Side-chain replacements in a minibinder against a Pseudomonas winged helix-turn-helix domain-containing protein

Target, the winged helix-turn-helix domain-containing protein: MTTTIQSSSSSAQRARLLARLQLGPIDTLTARRELNILMPAARIKELKERGNPISKQSISMTDEQGRTHHGIALYYLTQTGE

Starting binder: SKEKGIKEAYKKADKAAKDLKDMIKDLMADKKYSKRDKRIAIIRFGGYAIRQYEKILNYIAKEAGLSKKEKEKALKYMIRLVKKEIKKALQ

Modelled complex:
């Protein structure tokens, strides 16, 4: 049985976000909802300062309730480190 | 209506595939990519597109009363579109 634990610390948020980025891109709405990250852009900035090669695109997306959002940040790794 | 919901499901699949094409284009323009990293990223972007479409499809199906078979056909259509975009990008 898998137990999910989500900590609110910035360090824990960065760890969750970086781990998720290894699996593919993630948008800010998904990061807030699934990873419990209130300010994904701030965590991305911190990860970039720590040397992670993260890029951003602006996308439109429809949430689970059918509402369309414009200008949503989509983050992804562009390469692996050494 | 059900017919309107079915049309919307396919319209959203076409839109999602077009958005994936644009995402891949921006991805390919990133100067820091190796050829190997590009191949991996393209596949992962395809997976993301399918997962996001599936959320939209579930909403449409609930609203319009789509059958399990109708949902499955729309999802298979989306998967075909994504595979086509990935194949083009990896050539």
């Amino acid at each position: 049985m898998t137990t999910t634990i989500q900590s609110s610390s910035s360090s824990a948020q960065r760890a969750r976000l970086l781990a998720r980025l290894q699996l593919g891109p993630i948008d800010t709405l998904t990061a807030r909802r699934e990873l419990n990250i209130l300010m994904p852009a701030a965590r991305i900035k911190e990860l970039k300062e720590r040397g992670n090669p993260i890029s951003k695109q602006s996308i439109s997306m429809t949430d689970e309730q059918g509402r369309t959002h414009h200008g949503i940040a989509l983050y992804y790794l562009t390469q692996t480190g050494e | 209506s059900k017919e309107k919901g079915i049309k919307e499901a396919y319209k959203k699949a076409d839109k999602a595939a077009k958005d994936l094409k644009d995402m891949i284009k921006d991805l390919m323009a990133d100067k820091k990519y190796s050829k190997r990293d590009k191949r991996i990223a393209i596949i992962r972007f395809g997976g993301y597109a399918i997962r996001q479409y599936e959320k939209i499809l579930n909403y449409i199906a609930k609203e319009a009363g789509l059958s399990k078979k109708e949902k499955e056909k729309a999802l298979k259509y989306m998967i075909r579109l994504v595979k086509k975009e990935i194949k083009k990008a990896l050539q």

All structures and outcomes described here were computed, and none was measured.

1. The mutant p.Ile56Thr + p.Tyr59Phe altered helix 2 of the starting binder, the initial template, where Ile56 had rested on target Thr62 and Tyr59 on target Glu64 and Gln65. The pair was predicted to leave the binder holding the target less tightly, and was dropped. No reliable bound arrangement emerged, and the loss could not be assigned to either replacement.

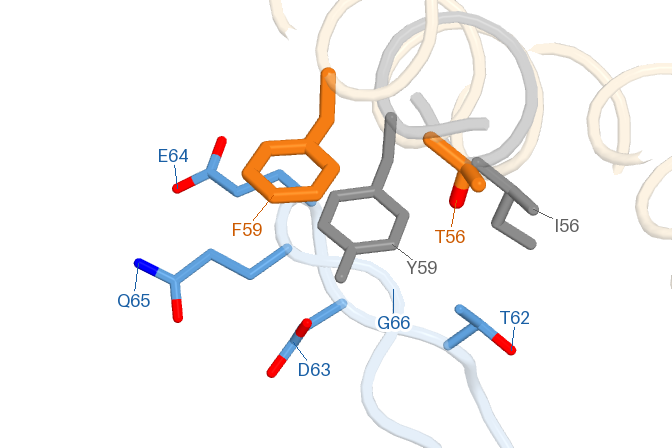
The p.Ile56Thr + p.Tyr59Phe sites, with old side chains gray, new ones orange and target residues Thr62 through Gly66 blue. Only one of the repeated predictions is pictured each time, with dashes for its possible hydrogen bonds; the description keeps to bonds found in a majority of the models.

2. The replacement p.Lys32Met changed a binder loop residue with no steady partner on the target. This mutant's modelled binding underperformed the template's. Its position on the target was uncertain, and the contacts did not explain the loss.

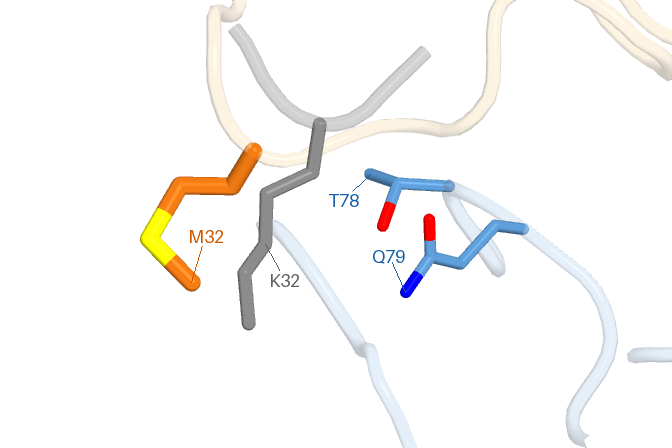
The p.Lys32Met mutant laid onto the template's pose, near target Thr78 and Gln79.

3. In helix 2, p.Phe45Glu exchanged a ring lying against target Pro25 and Tyr76 for a carboxylate. The predicted outcome for engagement of the target was a large loss. The mutant could not be placed with confidence, probably because a charged group that prefers water covers these target rings poorly.

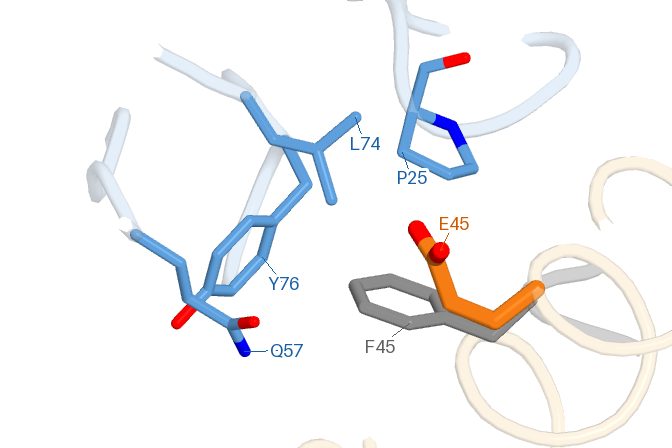
The p.Phe45Glu mutant on the template's pose, with target Pro25, Gln57, Leu74 and Tyr76.

4. The replacement p.Asp37Gln lengthened and neutralized a helix 2 residue that had grazed target Thr78, Gln79 and Thr80. The binder was expected to grip more tightly, and this mutant became the template. Gln37 formed a hydrogen bond to the backbone of target Gln79, plausibly because its amide reaches farther than aspartate and can donate hydrogen bonds as well as accept them.

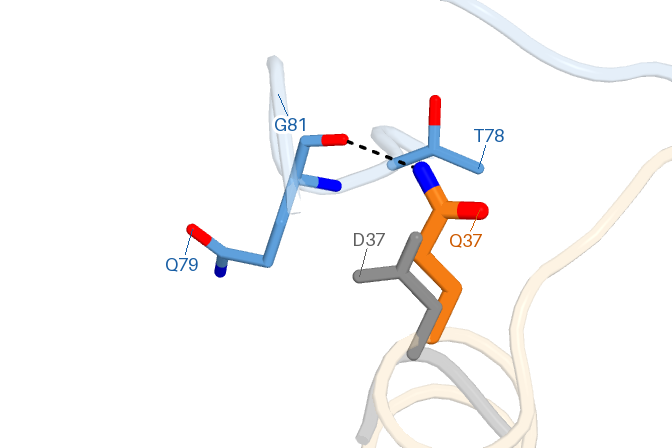
The p.Asp37Gln site, with the old binder laid onto the new pose beside target Thr78, Gln79 and Gly81.

5. In helix 1, p.Leu27Ser shortened a residue in marginal contact with target Gln57 and Tyr76. Predicted binding fell far below the template's. No dependable pose was found. Such light contacts hardly explained the loss, although leucine's shape may have supported the binder's own helix packing.

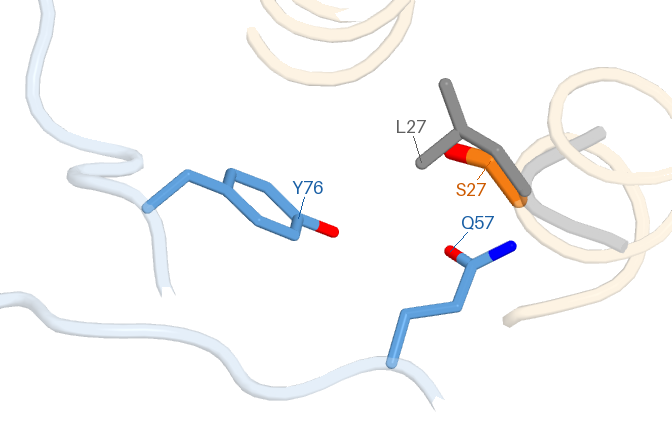
The p.Leu27Ser site beside target Gln57 and Tyr76.

6. The mutant p.Ile56Thr revisited, on its own, the helix 2 residue resting on target Thr62. The computed result was a large loss of engagement. The complex became uncertain, suggesting that the smaller, more polar threonine could not supply isoleucine's nonpolar packing. Mutant 1 had pointed the same way, from a different template.

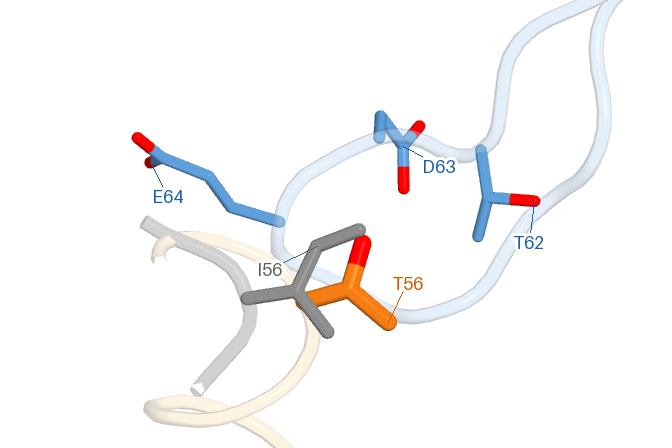
The p.Ile56Thr site with target Thr62, Asp63 and Glu64.

7. The replacement p.Gln37Glu put an acid in place of the binder amide bonded to the backbone of target Gln79. It was predicted to loosen binding, so glutamine stayed. Glu37 lay against target Thr80 without that hydrogen bond. Since both acids ranked below glutamine, the neutral amide probably mattered more than length alone.

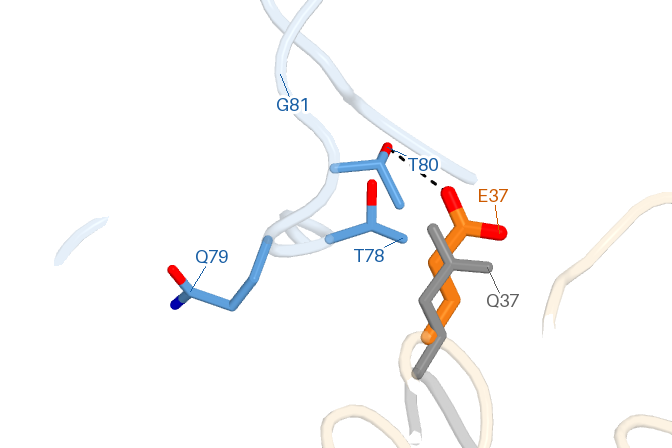
The p.Gln37Glu site with target Thr78, Gln79, Thr80 and Gly81.

8. The mutant p.Phe45Tyr + p.Arg51Met changed helix 2, where Phe45 had contacted target Pro25, Gln57, Leu74 and Tyr76, and Arg51 had sat near the similarly charged target Arg20. Its modelled binding greatly underperformed the template's. It had no trustworthy placement, so any relief of charge repulsion was apparently outweighed.

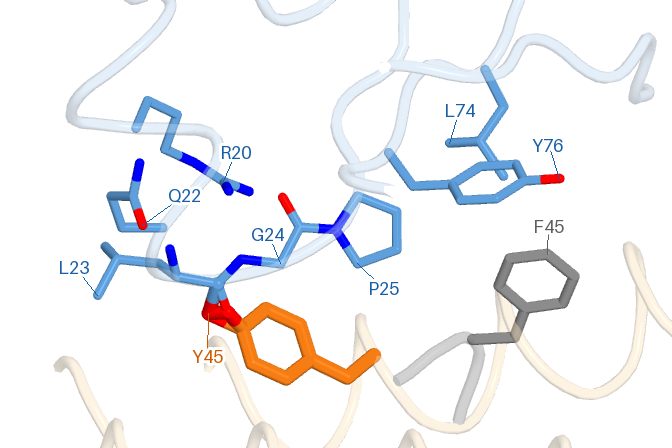
The p.Phe45Tyr replacement, with target residues including Arg20, Pro25, Leu74 and Tyr76.

9. With p.Phe45Asp + p.Arg51Leu, the same binder ring became a short acid, and the arginine near target Arg20 became leucine. The predicted effect on engagement was a large loss. No convincing complex emerged. Charge at position 45 was a likely cause, given mutant 3, but the leucine's effect was not isolated.

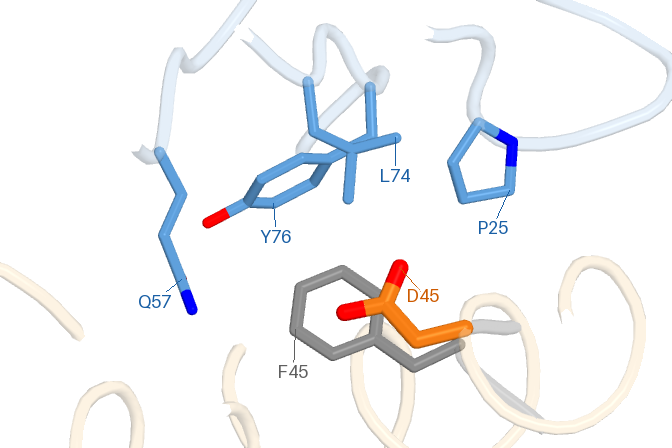
The p.Phe45Asp replacement on the template's pose, with target Pro25, Gln57, Leu74 and Tyr76.

10. In helix 1, p.Asp19Leu replaced an acid that had brushed the target strand at Ser60, Met61 and Thr62. The binder was expected to hold on far less tightly. Its placement was unresolved. The sparse contacts gave no clear explanation, though leucine may have been too bulky beside the strand.

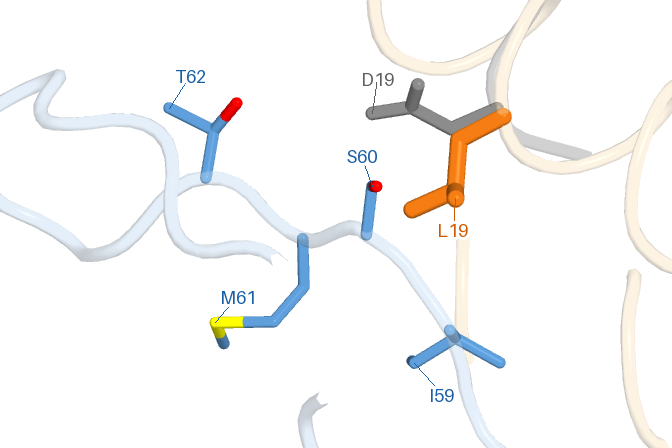
The p.Asp19Leu mutant on the template's pose, along target Ile59 through Thr62.

11. The replacement p.Gln52His introduced a ring where helix 2 had lightly met target Asp27, Thr30, Met61 and Thr62. Computed binding lagged far behind the template's. No reliable pose was available to show why, but a rigid imidazole may have fitted poorly where a flexible amide could adjust.

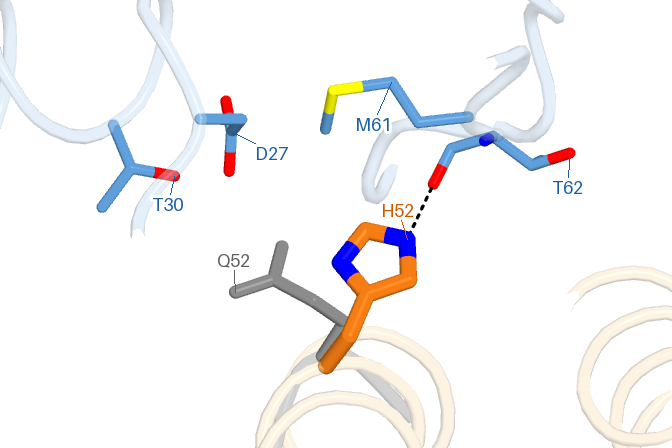
The p.Gln52His site among target Asp27, Thr30, Met61 and Thr62.

12. The mutant p.Tyr59Arg exchanged the helix 2 ring that had leaned on target loop residues Glu64 and Gln65. The predicted outcome for engagement was an improvement, and it became the template. Arg59 lay against target Gln65, while binder Asp19 gained contact with target Ser60. A flexible, positive side chain plausibly suited a loop carrying the acidic Asp63 and Glu64, although no salt bridge appeared.

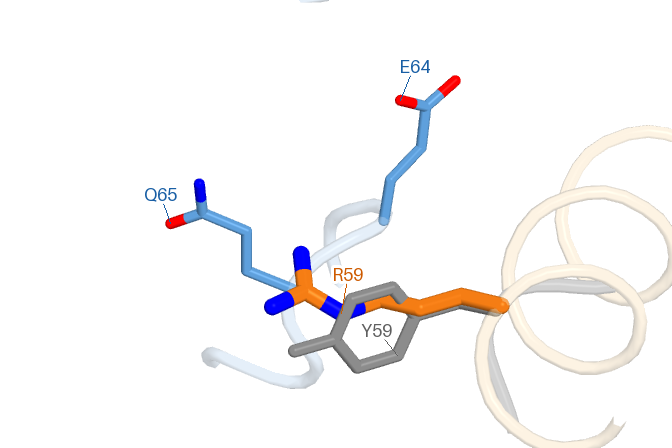
The p.Tyr59Arg site beside target Glu64 and Gln65.

13. The mutant p.Tyr48Lys + p.Lys55Asn altered two helix 2 residues. Tyr48 had covered target Pro25, Asp27, Ile59 and Leu74 and hydrogen-bonded to Asp27; Lys55 had formed a salt bridge with target Glu34 and touched Glu64. Together, the replacements were predicted to weaken binding greatly. The bound geometry became doubtful, perhaps through loss of the ring, the salt bridge or both.

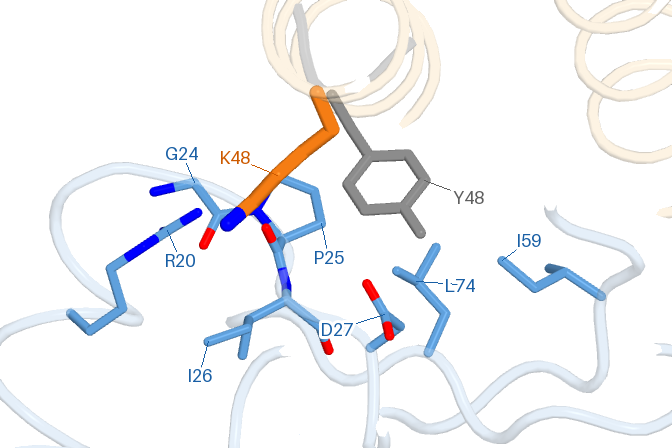
The p.Tyr48Lys replacement on the template's pose, with target residues including Pro25, Asp27, Ile59 and Leu74.

14. In helix 1, p.Asp19Asn + p.Leu27Ile changed the acid resting on target Ser60 and the leucine skimming target Gln57 and Tyr76. Modelled binding fell far short of the template's. The mutant lacked a credible pose. Position 19 may have needed its charge, or position 27 its exact shape, but the pair could not distinguish these possibilities.

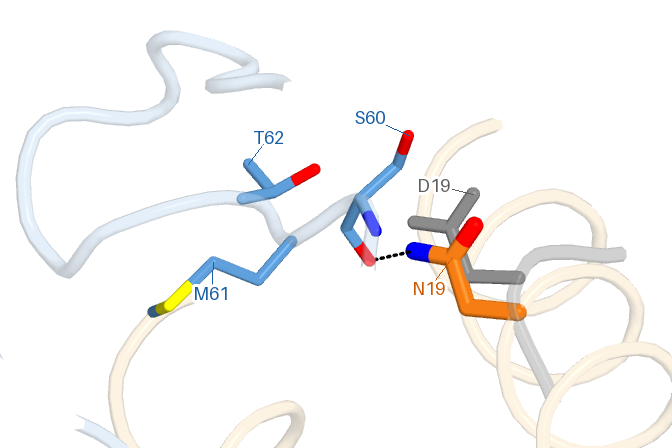
The p.Asp19Asn replacement beside target Ser60, Met61 and Thr62.

15. Alone, p.Phe45Tyr added a hydroxyl to the binder ring set against target Pro25, Gln57, Leu74 and Tyr76. The computed outcome was a large loss of engagement. The binder could not be positioned reliably, suggesting that the site had no room or partner for the hydroxyl. This replacement could have accounted for mutant 8, leaving the role of binder Arg51 open.

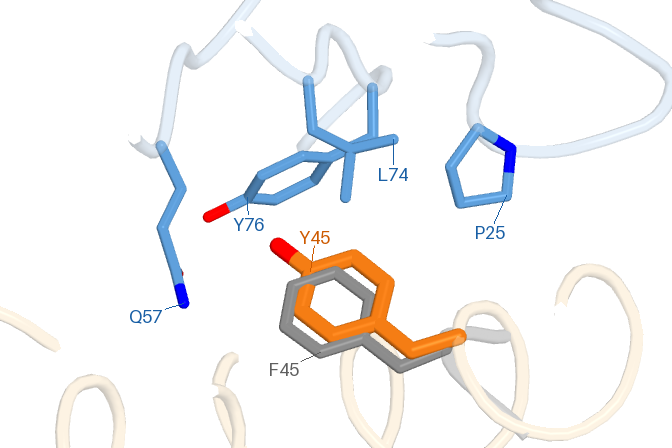
The p.Phe45Tyr mutant on the template's pose, with target Pro25, Gln57, Leu74 and Tyr76.

16. The mutant p.Met23His + p.Tyr33Arg changed helix 1 and the following loop. Met23 had touched target Ile59 and made a backbone hydrogen bond to Gln57; Tyr33 had touched target Ser55 and Thr78, hydrogen-bonding to the former. The pair was predicted to leave binding far weaker. His23 kept its predecessor's contacts and added packing and a hydrogen bond to the backbone at target Ser60, while Arg33 hydrogen-bonded to target Ser55 and Tyr76. Binder Lys15 reached target Thr68, but binder Asp19 lost target Ser60 and binder Gln37 lost its bond to target Gln79. The new polar contacts may have come at the expense of the overall fit.

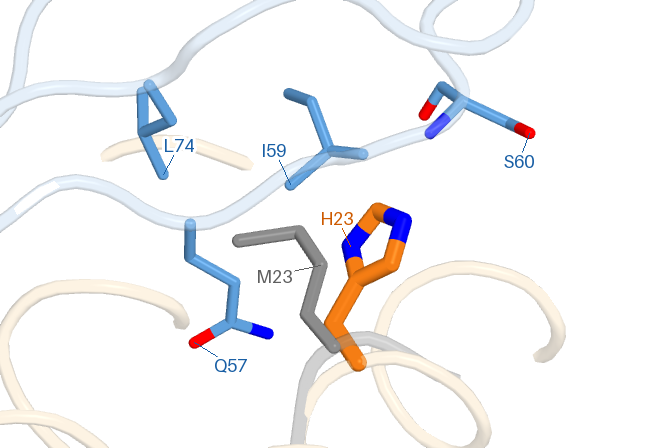
The p.Met23His replacement with target Gln57, Ile59, Ser60 and Leu74.

17. The mutant p.Asp26Lys + p.Ala41Leu enlarged a residue on each of helices 1 and 2. Asp26 had scarcely reached target Gln57 and Ser58, and Ala41 had just grazed target Tyr76. Its predicted binding far outperformed the template's, and both replacements were carried forward. Lys26 lay along target Gln57 and hydrogen-bonded to the backbone of Ser58, while Leu41 settled against target Tyr76. Longer side chains probably closed gaps, though neither could be credited separately.

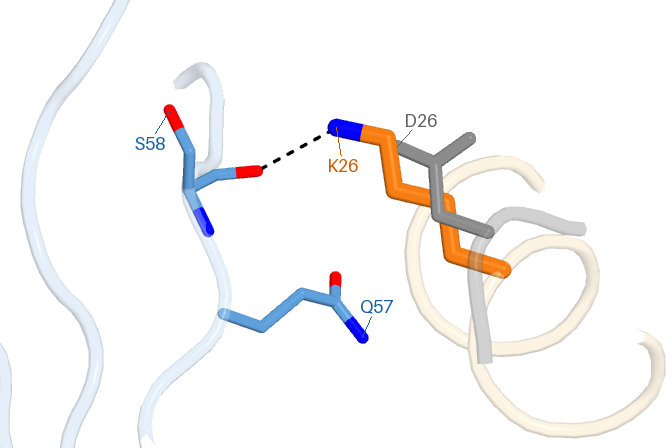
The p.Asp26Lys replacement beside target Gln57 and Ser58.

18. In helix 1, p.Lys12Tyr replaced a lysine hydrogen-bonded to the backbone of target Gly66. The predicted outcome for engagement was essentially no change, and the template stayed. Tyr12 rested on target Thr62 and Gly66, binder Lys15 touched and hydrogen-bonded to target Thr68, and binder Ile56 reached target Glu64. These gains may simply have balanced the lost bond.

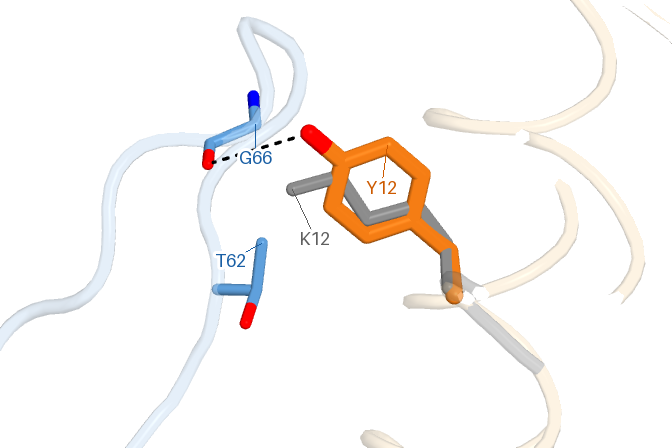
The p.Lys12Tyr site beside target Thr62 and Gly66.

The best design overall was mutant 17, which carried p.Asp26Lys + p.Asp37Gln + p.Ala41Leu + p.Tyr59Arg. Its interface was modelled with confidence, and its predicted binding was far better than the starting binder's.

Final binder: SKEKGIKEAYKKADKAAKDLKDMIKKLMADKKYSKRQKRILIIRFGGYAIRQYEKILNRIAKEAGLSKKEKEKALKYMIRLVKKEIKKALQ

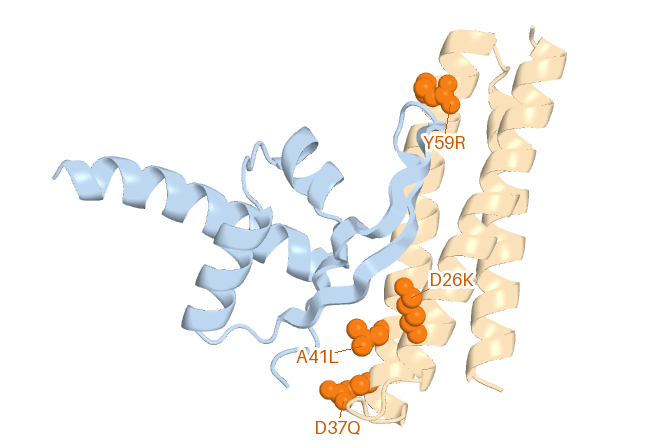
The final complex, with the target pale blue, the binder pale orange and side chains differing from the start as orange spheres.

The predictions favored a binder that covered target Pro25, Leu74 and Tyr76 with aromatic and nonpolar side chains: phenylalanine at 45, a tyrosine at 48 that also hydrogen-bonded to target Asp27, and leucine at 41, tested only alongside lysine at 26. Along the target strand from Gln57 to Thr62, they favored that long lysine, aspartate at 19, and the nonpolar Met23 and Ile56. Near target Glu34 and Glu64, the preferred binder residues were the positive Lys55 and Arg59. At binder position 37, a neutral amide ranked above either acid, although its hydrogen bond was not among the final contacts.

The predictions disfavored an acid or added hydroxyl at binder position 45, small polar residues at 27 and 56, leucine at 19, methionine at 32 and histidine at 52. They also argued against assuming that a residue with little target contact was free to change, or that extra contacts would always improve predicted binding.